Target, a thiol-disulfide isomerase/thioredoxin or one domain of it: MKNLFFVLMCFLTTVTFAQNKTYYNFAVNNCVEESTEGLIDKCIKGSYLLNYNFTTMDSKTVSTDKINKPIVLIANATWSAPCWGDVPALNAMVEKYHNKLEFIMVFWDKEAKVKKMAEKLDKRIKLVPARDIDKVEKGYLDISGFVHKLDYPTAYLIDKDKQFINVKRGAATPTKEVGWDEVNEINTKNFEDFLAPILK

Starting nanobody, numbered sequentially like the target: QVQLAESGGGLVQPGGSLRLSCSASGGKVDFLAMGWYRQAPGKQRELVASILRSEGGFTNYADSVKGRFTISRDNVEKRVYLEMNNLKPEDTAVYYCNAEGLVRDYWGQGTQVTVSS

Co-folded model of the target and the binder:
């Protein structure tokens, strides 16, 4: 009697399901996290950027679905000292990466205030003022349906597939112990660390 | 759980002053803003004053209180204050502390302010 041993090769087929995208506004609105870290780590990261139609300072429309490269989306405010403190580092990032990344800034400011900061910003940044903010009754920014509930400045890193992959909050400002040279080094380092996942 | 506790309400004559205080306790909750609303009998609740996170310090006032009321915030203690000066009978209302969280609003129980001769 010859026992024929059949070697059954079990091919483990990985069944790839089409992943349902969770979009940013739904992720934020249905987030149960009450802390900033929880909102970022559990709800924002991994969500997908909706199509937003931003009206820039020069009255052009920027549709986020039309952008074919990674996006750095910055929520900004001219009344925030850290937002001013971050300007040199941001300009340095734009100088280095403008060909690879799209830079968009949305402002909790009307056009006139944005023009003042725009004098110090790299011109390759798309600047989006708040045109209808006459009275502040809510503690968050809503620009063309993009709802920003974090502090200012906040940078969002969005990959070419429109997924939120990183968030950077705040910026260093000068103190009696920390001058501008060190502030700019800190902010540049933090921006580079923030961008690292997309830059390889 | 976040809890808001108001104090400083009471009865005052026209032209008088009061200082409302509200403290937040409980939970790891980040607030976008804190502020004061009021509701007079038969009226809807209305914003009196609000203050955003300390980094912005942005304040908003109802037109009826601008120049008479001042909002301030202590972010270390998670407190908000309303300094009310030159009070008028139309300022008579229940004053509610509000904290705008990331996912929900929080409200105090209210404190009565009565401005009467």
């Amino acid at each position: 009697m010859k026992n024929l041993f059949f070697v059954l090769m079990c091919f483990l087929t990985t069944v790839t399901f089409a992943q349902n995208k969770t979009y940013y506004n739904f992720a934020v609105n249905n987030c149960v996290e009450e802390s900033t870290e929880g909102l970022i780590d559990k709800c924002i990261k991994g969500s997908y950027l909706l199509n937003y139609n931003f009206t820039t300072m020069d009255s052009k429309t920027v549709s986020t679905d039309k952008i074919n490269k990674p996006i750095v989306l910055i929520a900004n405010a001219t009344w925030s000292a850290p937002c001013w403190g971050d300007v040199p580092a941001l300009n340095a990032m734009v100088e280095k990466y403008h060909n690879k990344l799209e830079f968009i800034m949305v402002f909790w400011d009307k056009e006139a205030k944005v023009k003042k900061m725009a004098e110090k910003l790299d011109k390759r940044i798309k600047l989006v003022p708040a045109r209808d903010i006459d009275k502040v009754e809510k503690g968050y920014l809503d620009i063309s349906g993009f709802v920003h509930k974090l502090d200012y400045p906040t940078a969002y890193l969005i990959d070419k597939d429109k997924q939120f992959i990183n968030v950077k909050r705040g910026a260093a400002t000068p103190t009696k112990e920390v001058g501008w040279d060190e502030v700019n080094e800190i902010n540049t380092k933090n921006f580079e660390d923030f961008l690292a996942p997309i830059l390889k | 759980q976040v809890q808001l506790a108001e104090s400083g309400g009471g009865l005052v004559q026209p032209g008088g002053s009061l200082r409302l205080s509200c403290s937040a306790s409980g939970g790891k909750v980040d607030f976008l803003a804190m502020g004061w609303y009021r509701q007079a009998p038969g009226k809807q609740r209305e914003l009196v004053a609000s203050i955003l996170r300390s980094e912005g310090g942005f304040t908003n006032y109802a037109d009826s209180v601008k120049g008479r009321f001042t909002i301030s915030r202590d972010n270390v203690e998670k407190r908000v204050y309303l300094e009310m000066n030159n009070l008028k009978p139309e300022d008579t209302a229940v004053y509610y502390c509000n904290a705008e969280g990331l996912v929900r609003d929080y409200w105090g129980q209210g404190t009565q302010v009565t401005v009467s001769s």

The site consisted mostly of target loops: an acidic stretch around E34, the aromatic W79 and W108, the segment from K135 to Y140, and K149 to Y152. The nanobody's CDR1 and CDR3 both reached E34, while CDR2 lay against the target's W108 and V136. All structures and binding effects here came from computation, not from measurement.

## Mutant 1: L32G and G56N

Binder L32, in CDR1, packed against target G139, Y140 and K149, while G56, in CDR2, grazed target W79. The mutant was predicted to bind far worse and had no reliable pose. Removing the leucine side chain may have left a gap, though G56N could also have contributed.

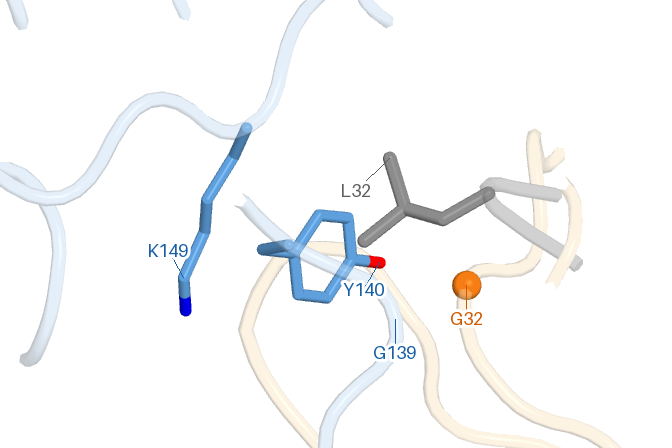
L32G beside target G139, Y140 and K149, with the old side chain gray, the new one orange and the target's residues blue. Only one of the repeated predictions is pictured each time, with dashes for its possible hydrogen bonds; some don't hold up in repeat predictions, and the text doesn't count them.

## Mutant 2: A33S and G56M

Binder A33 only brushed target G139, as G56 did target W79. Predicted binding was about the same, so neither change was kept. The methionine packed on W79 and the serine made no lasting contact, suggesting that added contact at this edge need not help.

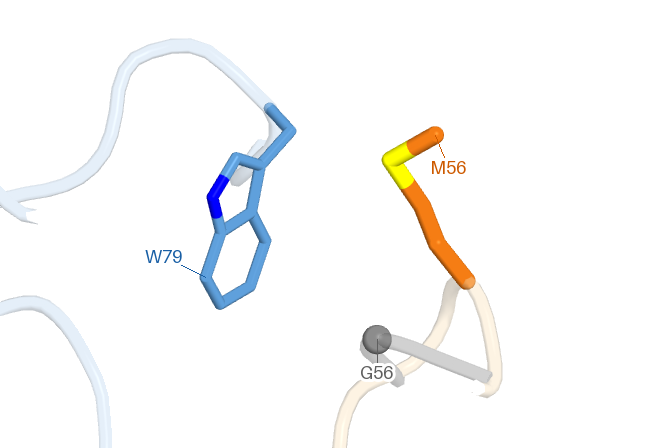
G56M near target W79, with the old binder overlaid on the new pose.

## Mutant 3: L32M

This change replaced the binder leucine lying on target G139, Y140 and K149 with a longer, unbranched side chain. The result was a far poorer predicted binder that could not be placed with confidence. Since methionine is also hydrophobic, leucine's shape probably mattered.

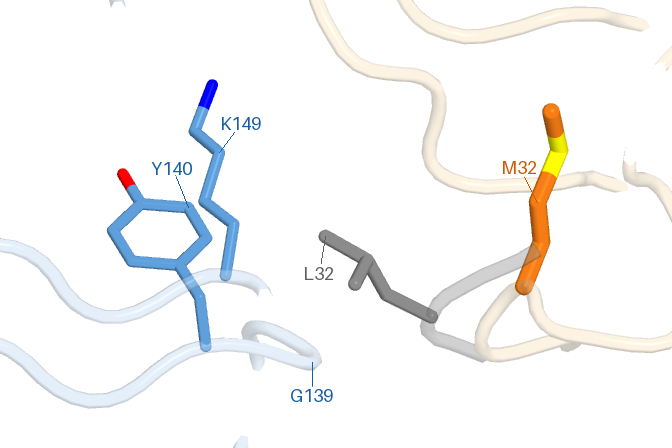
L32M overlaid on the earlier pose, with target G139, Y140 and K149.

## Mutant 4: F58R and L102V

Binder F58, in CDR2, rested on target V136. L102, in CDR3, packed on target S35 and L39 and made a backbone hydrogen bond to K149. Together the changes were computed to be unfavorable, and the pose was uncertain. Either a charge beside V136 or a shorter reach toward L39 could have been responsible.

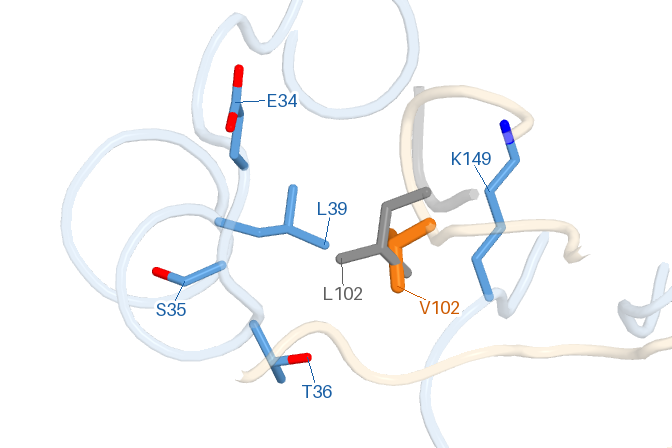
L102V with target E34, S35, T36, L39 and K149.

## Mutant 5: L102Q

Glutamine took the place of the binder leucine that touched target S35, L39 and K149. This mutant was predicted to bind worse, with no dependable pose. A polar amide was presumably a weaker partner for the hydrophobic L39.

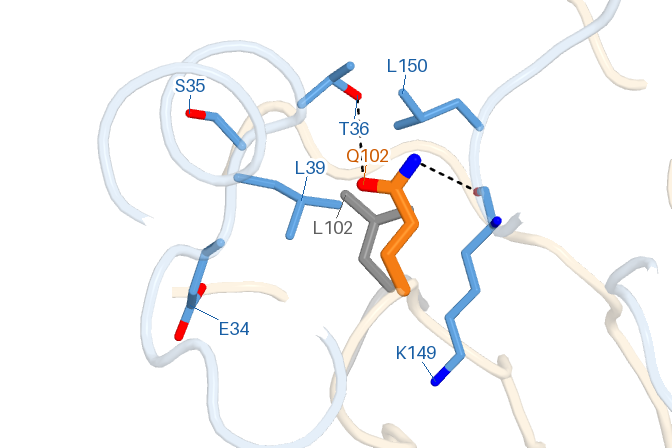
L102Q among target E34, S35, T36, L39, K149 and L150.

## Mutant 6: D30E and L52G

Binder D30, in CDR1, hydrogen-bonded backbone to backbone with target E34 and also bonded to T36 and its backbone. L52, in CDR2, packed on target W108 and V136. The pair was computed to be strongly unfavorable. No trustworthy pose emerged, and disturbed hydrogen bonds, lost hydrophobic packing or both might explain it.

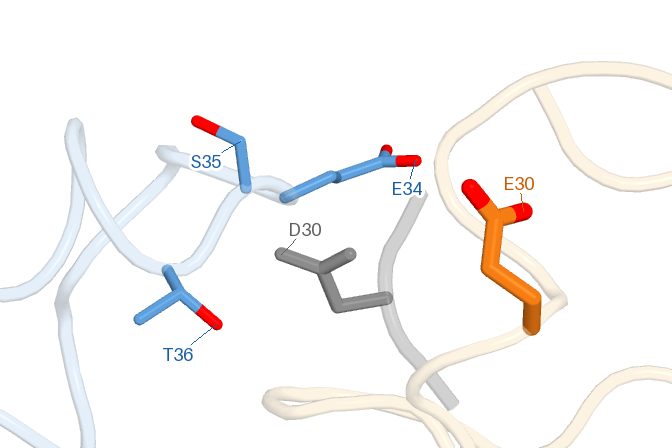
D30E overlaid on the earlier pose, with target E34, S35 and T36.

## Mutant 7: L32Y and L102V

Both binder leucines bordered target K149, with L32 also on G139 and Y140, and L102 on S35 and L39. The mutant was a poorer predicted binder and lacked a settled pose. Tyrosine may have been too bulky or valine too short, but their effects could not be separated.

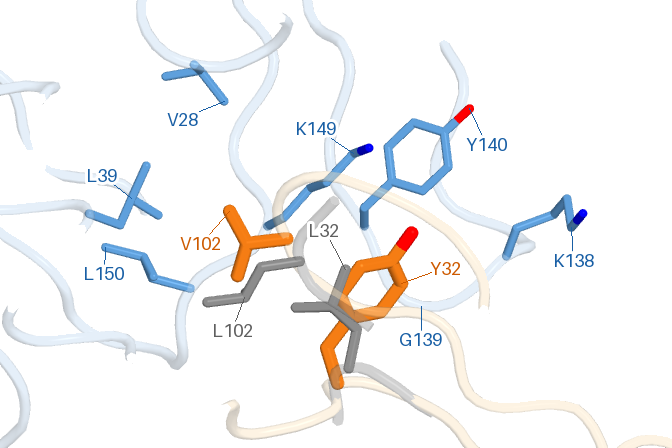
L32Y and L102V with target residues including L39, G139, Y140 and K149.

## Mutant 8: E55V and V103R

Binder E55 barely reached target S80, and V103 skimmed target C31, E33 and E34. This mutant was predicted to bind better and became the incumbent, carrying both changes forward. V55 packed on target P82, while R103 packed on target V32 and E34 and formed a salt bridge with E34. Shedding an acid and adding a base plausibly suited the acidic site, though neither change was tested alone.

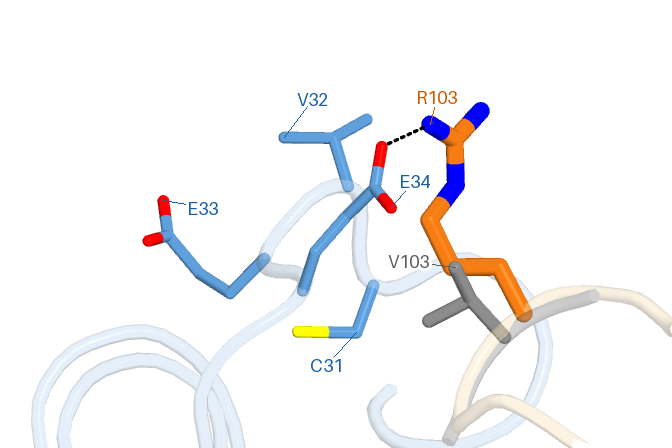
V103R beside target C31, V32, E33 and E34.

## Mutant 9: D30Q

In the incumbent, binder D30 kept its hydrogen bonds to target E34 and T36, packed on S35 and sat near the like-charged E37. Glutamine made a far poorer predicted binder, with no credible pose. Any relief of repulsion was apparently outweighed by losing the short carboxylate's fit against T36.

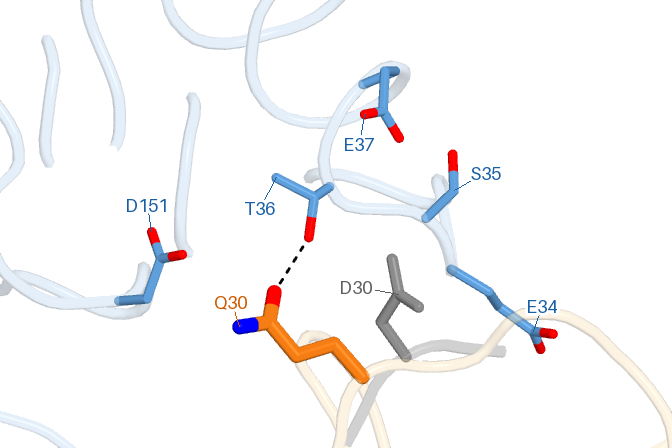
D30Q with target E34, S35, T36, E37 and D151.

## Mutant 10: L102V

Binder L102 now packed on target E34, S35 and L39, retaining its backbone bond to K149. On its own, valine was computed to be unfavorable. It kept only the L39 contact. Taken with the glutamine result, this suggested that the position needed both leucine's reach and its nonpolar character.

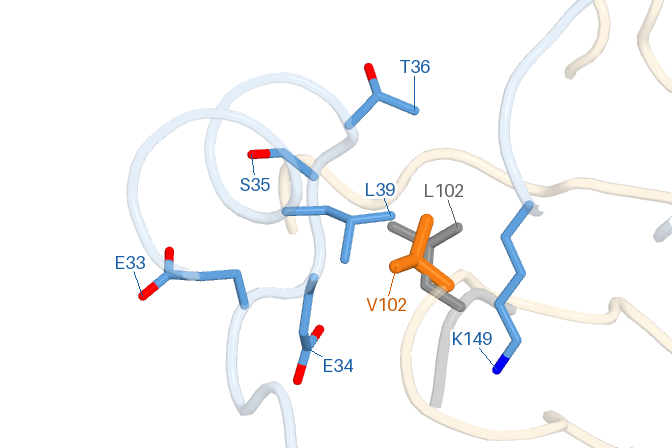
L102V near target E33, E34, S35, T36, L39 and K149.

## Mutant 11: L32Q and R104I

Binder L32 lay on target G139, Y140 and K149, and R104 formed a salt bridge with target E34. The mutant was predicted to bind much worse, and its placement was unreliable. It put a polar group into a packed position and removed a charge pair, either of which might have been costly.

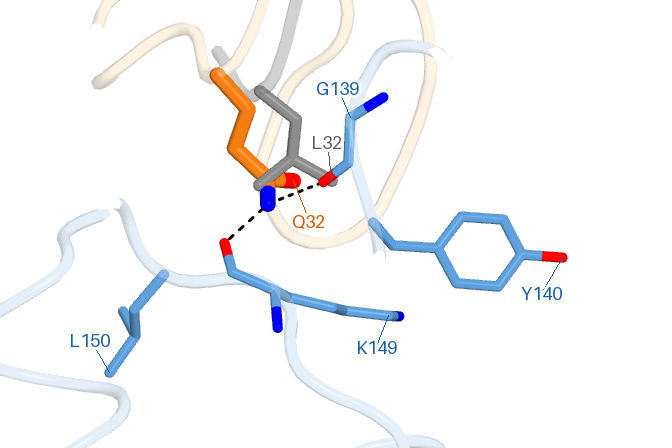
L32Q with target G139, Y140, K149 and L150.

## Mutant 12: S54G and Y106T

Binder S54 packed on target W79, and Y106 hydrogen-bonded to target E34. Shortening both was computed to be highly unfavorable and left no convincing pose. Threonine probably could not reach E34, and glycine may have loosened CDR2, but the cause remained unresolved.

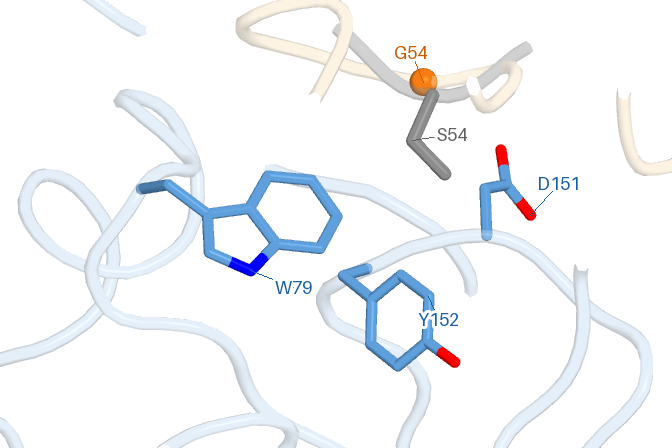
S54G overlaid on the earlier pose, with target W79, D151 and Y152.

## Mutant 13: D30E and R103V

Binder D30 hydrogen-bonded to target E34 and T36, while R103 lay on target V32 and paired with E34. Lengthening the first and reverting the second gave a poorer predicted binder. E30 kept a bond to T36 and gained a salt bridge with target R169, but lost the backbone bonds, and V103 hardly touched the target. Elsewhere, binder L102 gained packing on target K149 and S54 left target W79. The new contacts apparently did not offset the losses.

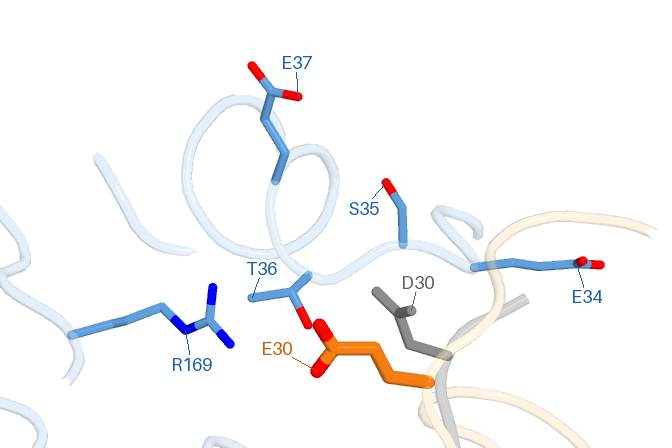
D30E with target E34, S35, T36, E37 and R169.

## Mutant 14: F58P

In the incumbent, binder F58 packed on target W79. The proline mutant was predicted to bind far better and became the new incumbent. P58 packed on target W79, W108 and V136. Its compact ring probably nestled among these side chains better than phenylalanine did, and may also have stiffened CDR2.

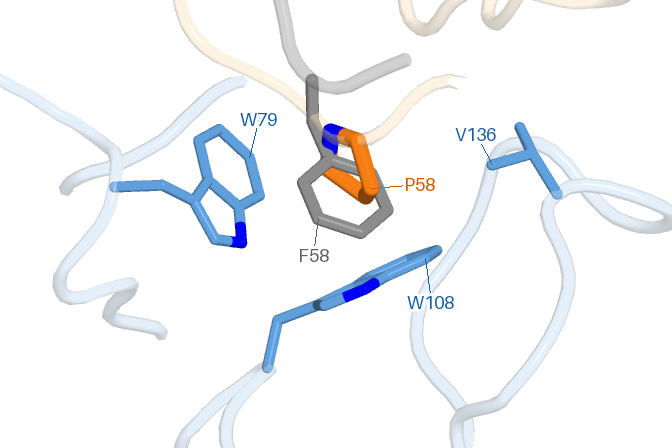
F58P against target W79, W108 and V136.

## Mutant 15: L32E

Binder L32 still packed on target G139, Y140 and K149. Glutamate was computed to be very unfavorable, and no confident placement was found. Although K149 offered an opposite charge, this spot seemed to call for leucine's nonpolar shape.

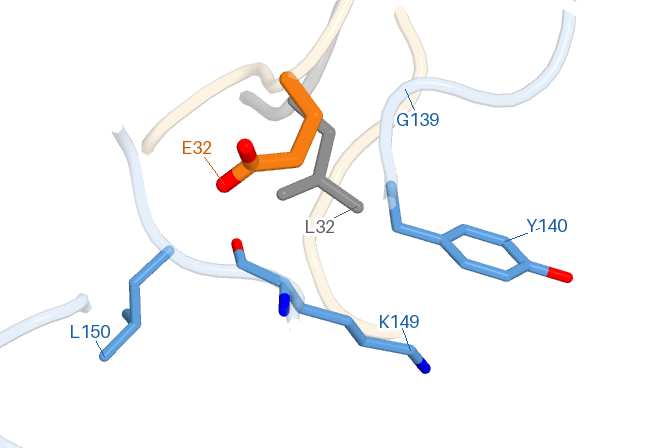
L32E with target G139, Y140, K149 and L150.

## The resulting design

The best design overall was mutant 14, carrying E55V, F58P and V103R: QVQLAESGGGLVQPGGSLRLSCSASGGKVDFLAMGWYRQAPGKQRELVASILRSVGGPTNYADSVKGRFTISRDNVEKRVYLEMNNLKPEDTAVYYCNAEGLRRDYWGQGTQVTVSS

It was a far better predicted binder than the start, with a moderately confident interface. In this model, binder R103 still packed on target V32 and E34, but its salt bridge and the contact between binder V55 and target P82 no longer appeared.

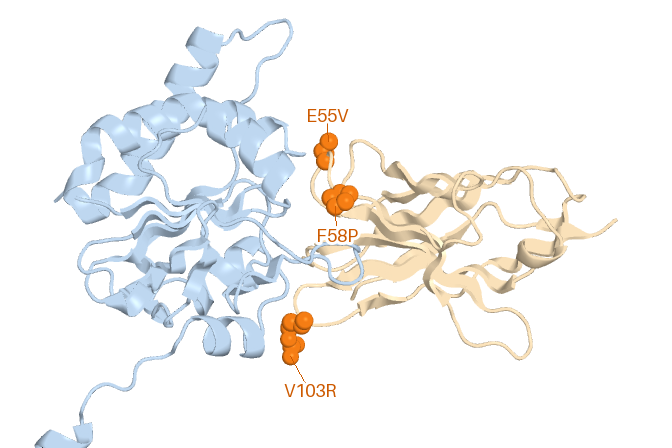
The final complex, with the target pale blue, the binder pale orange and the side chains differing from the start as orange spheres.

## What the target wants

The predictions favored compact nonpolar packing on target W79, W108 and V136, supplied by binder P58 and L52, with proline the clearest gain. They also favored leucine at binder 32, against target G139, Y140 and K149, and at binder 102, against target S35 and L39.

Along the acidic stretch, they favored a short aspartate at binder 30 for target T36. Binder R103, R104 and Y106 surrounded target E34, although these positions, like 52, were only changed in pairs.

The changes to avoid, by these predictions, were methionine or glutamate at binder 32, glutamine at 30, and valine or glutamine at 102. Every other mutant that replaced one of these three residues was also predicted to bind worse.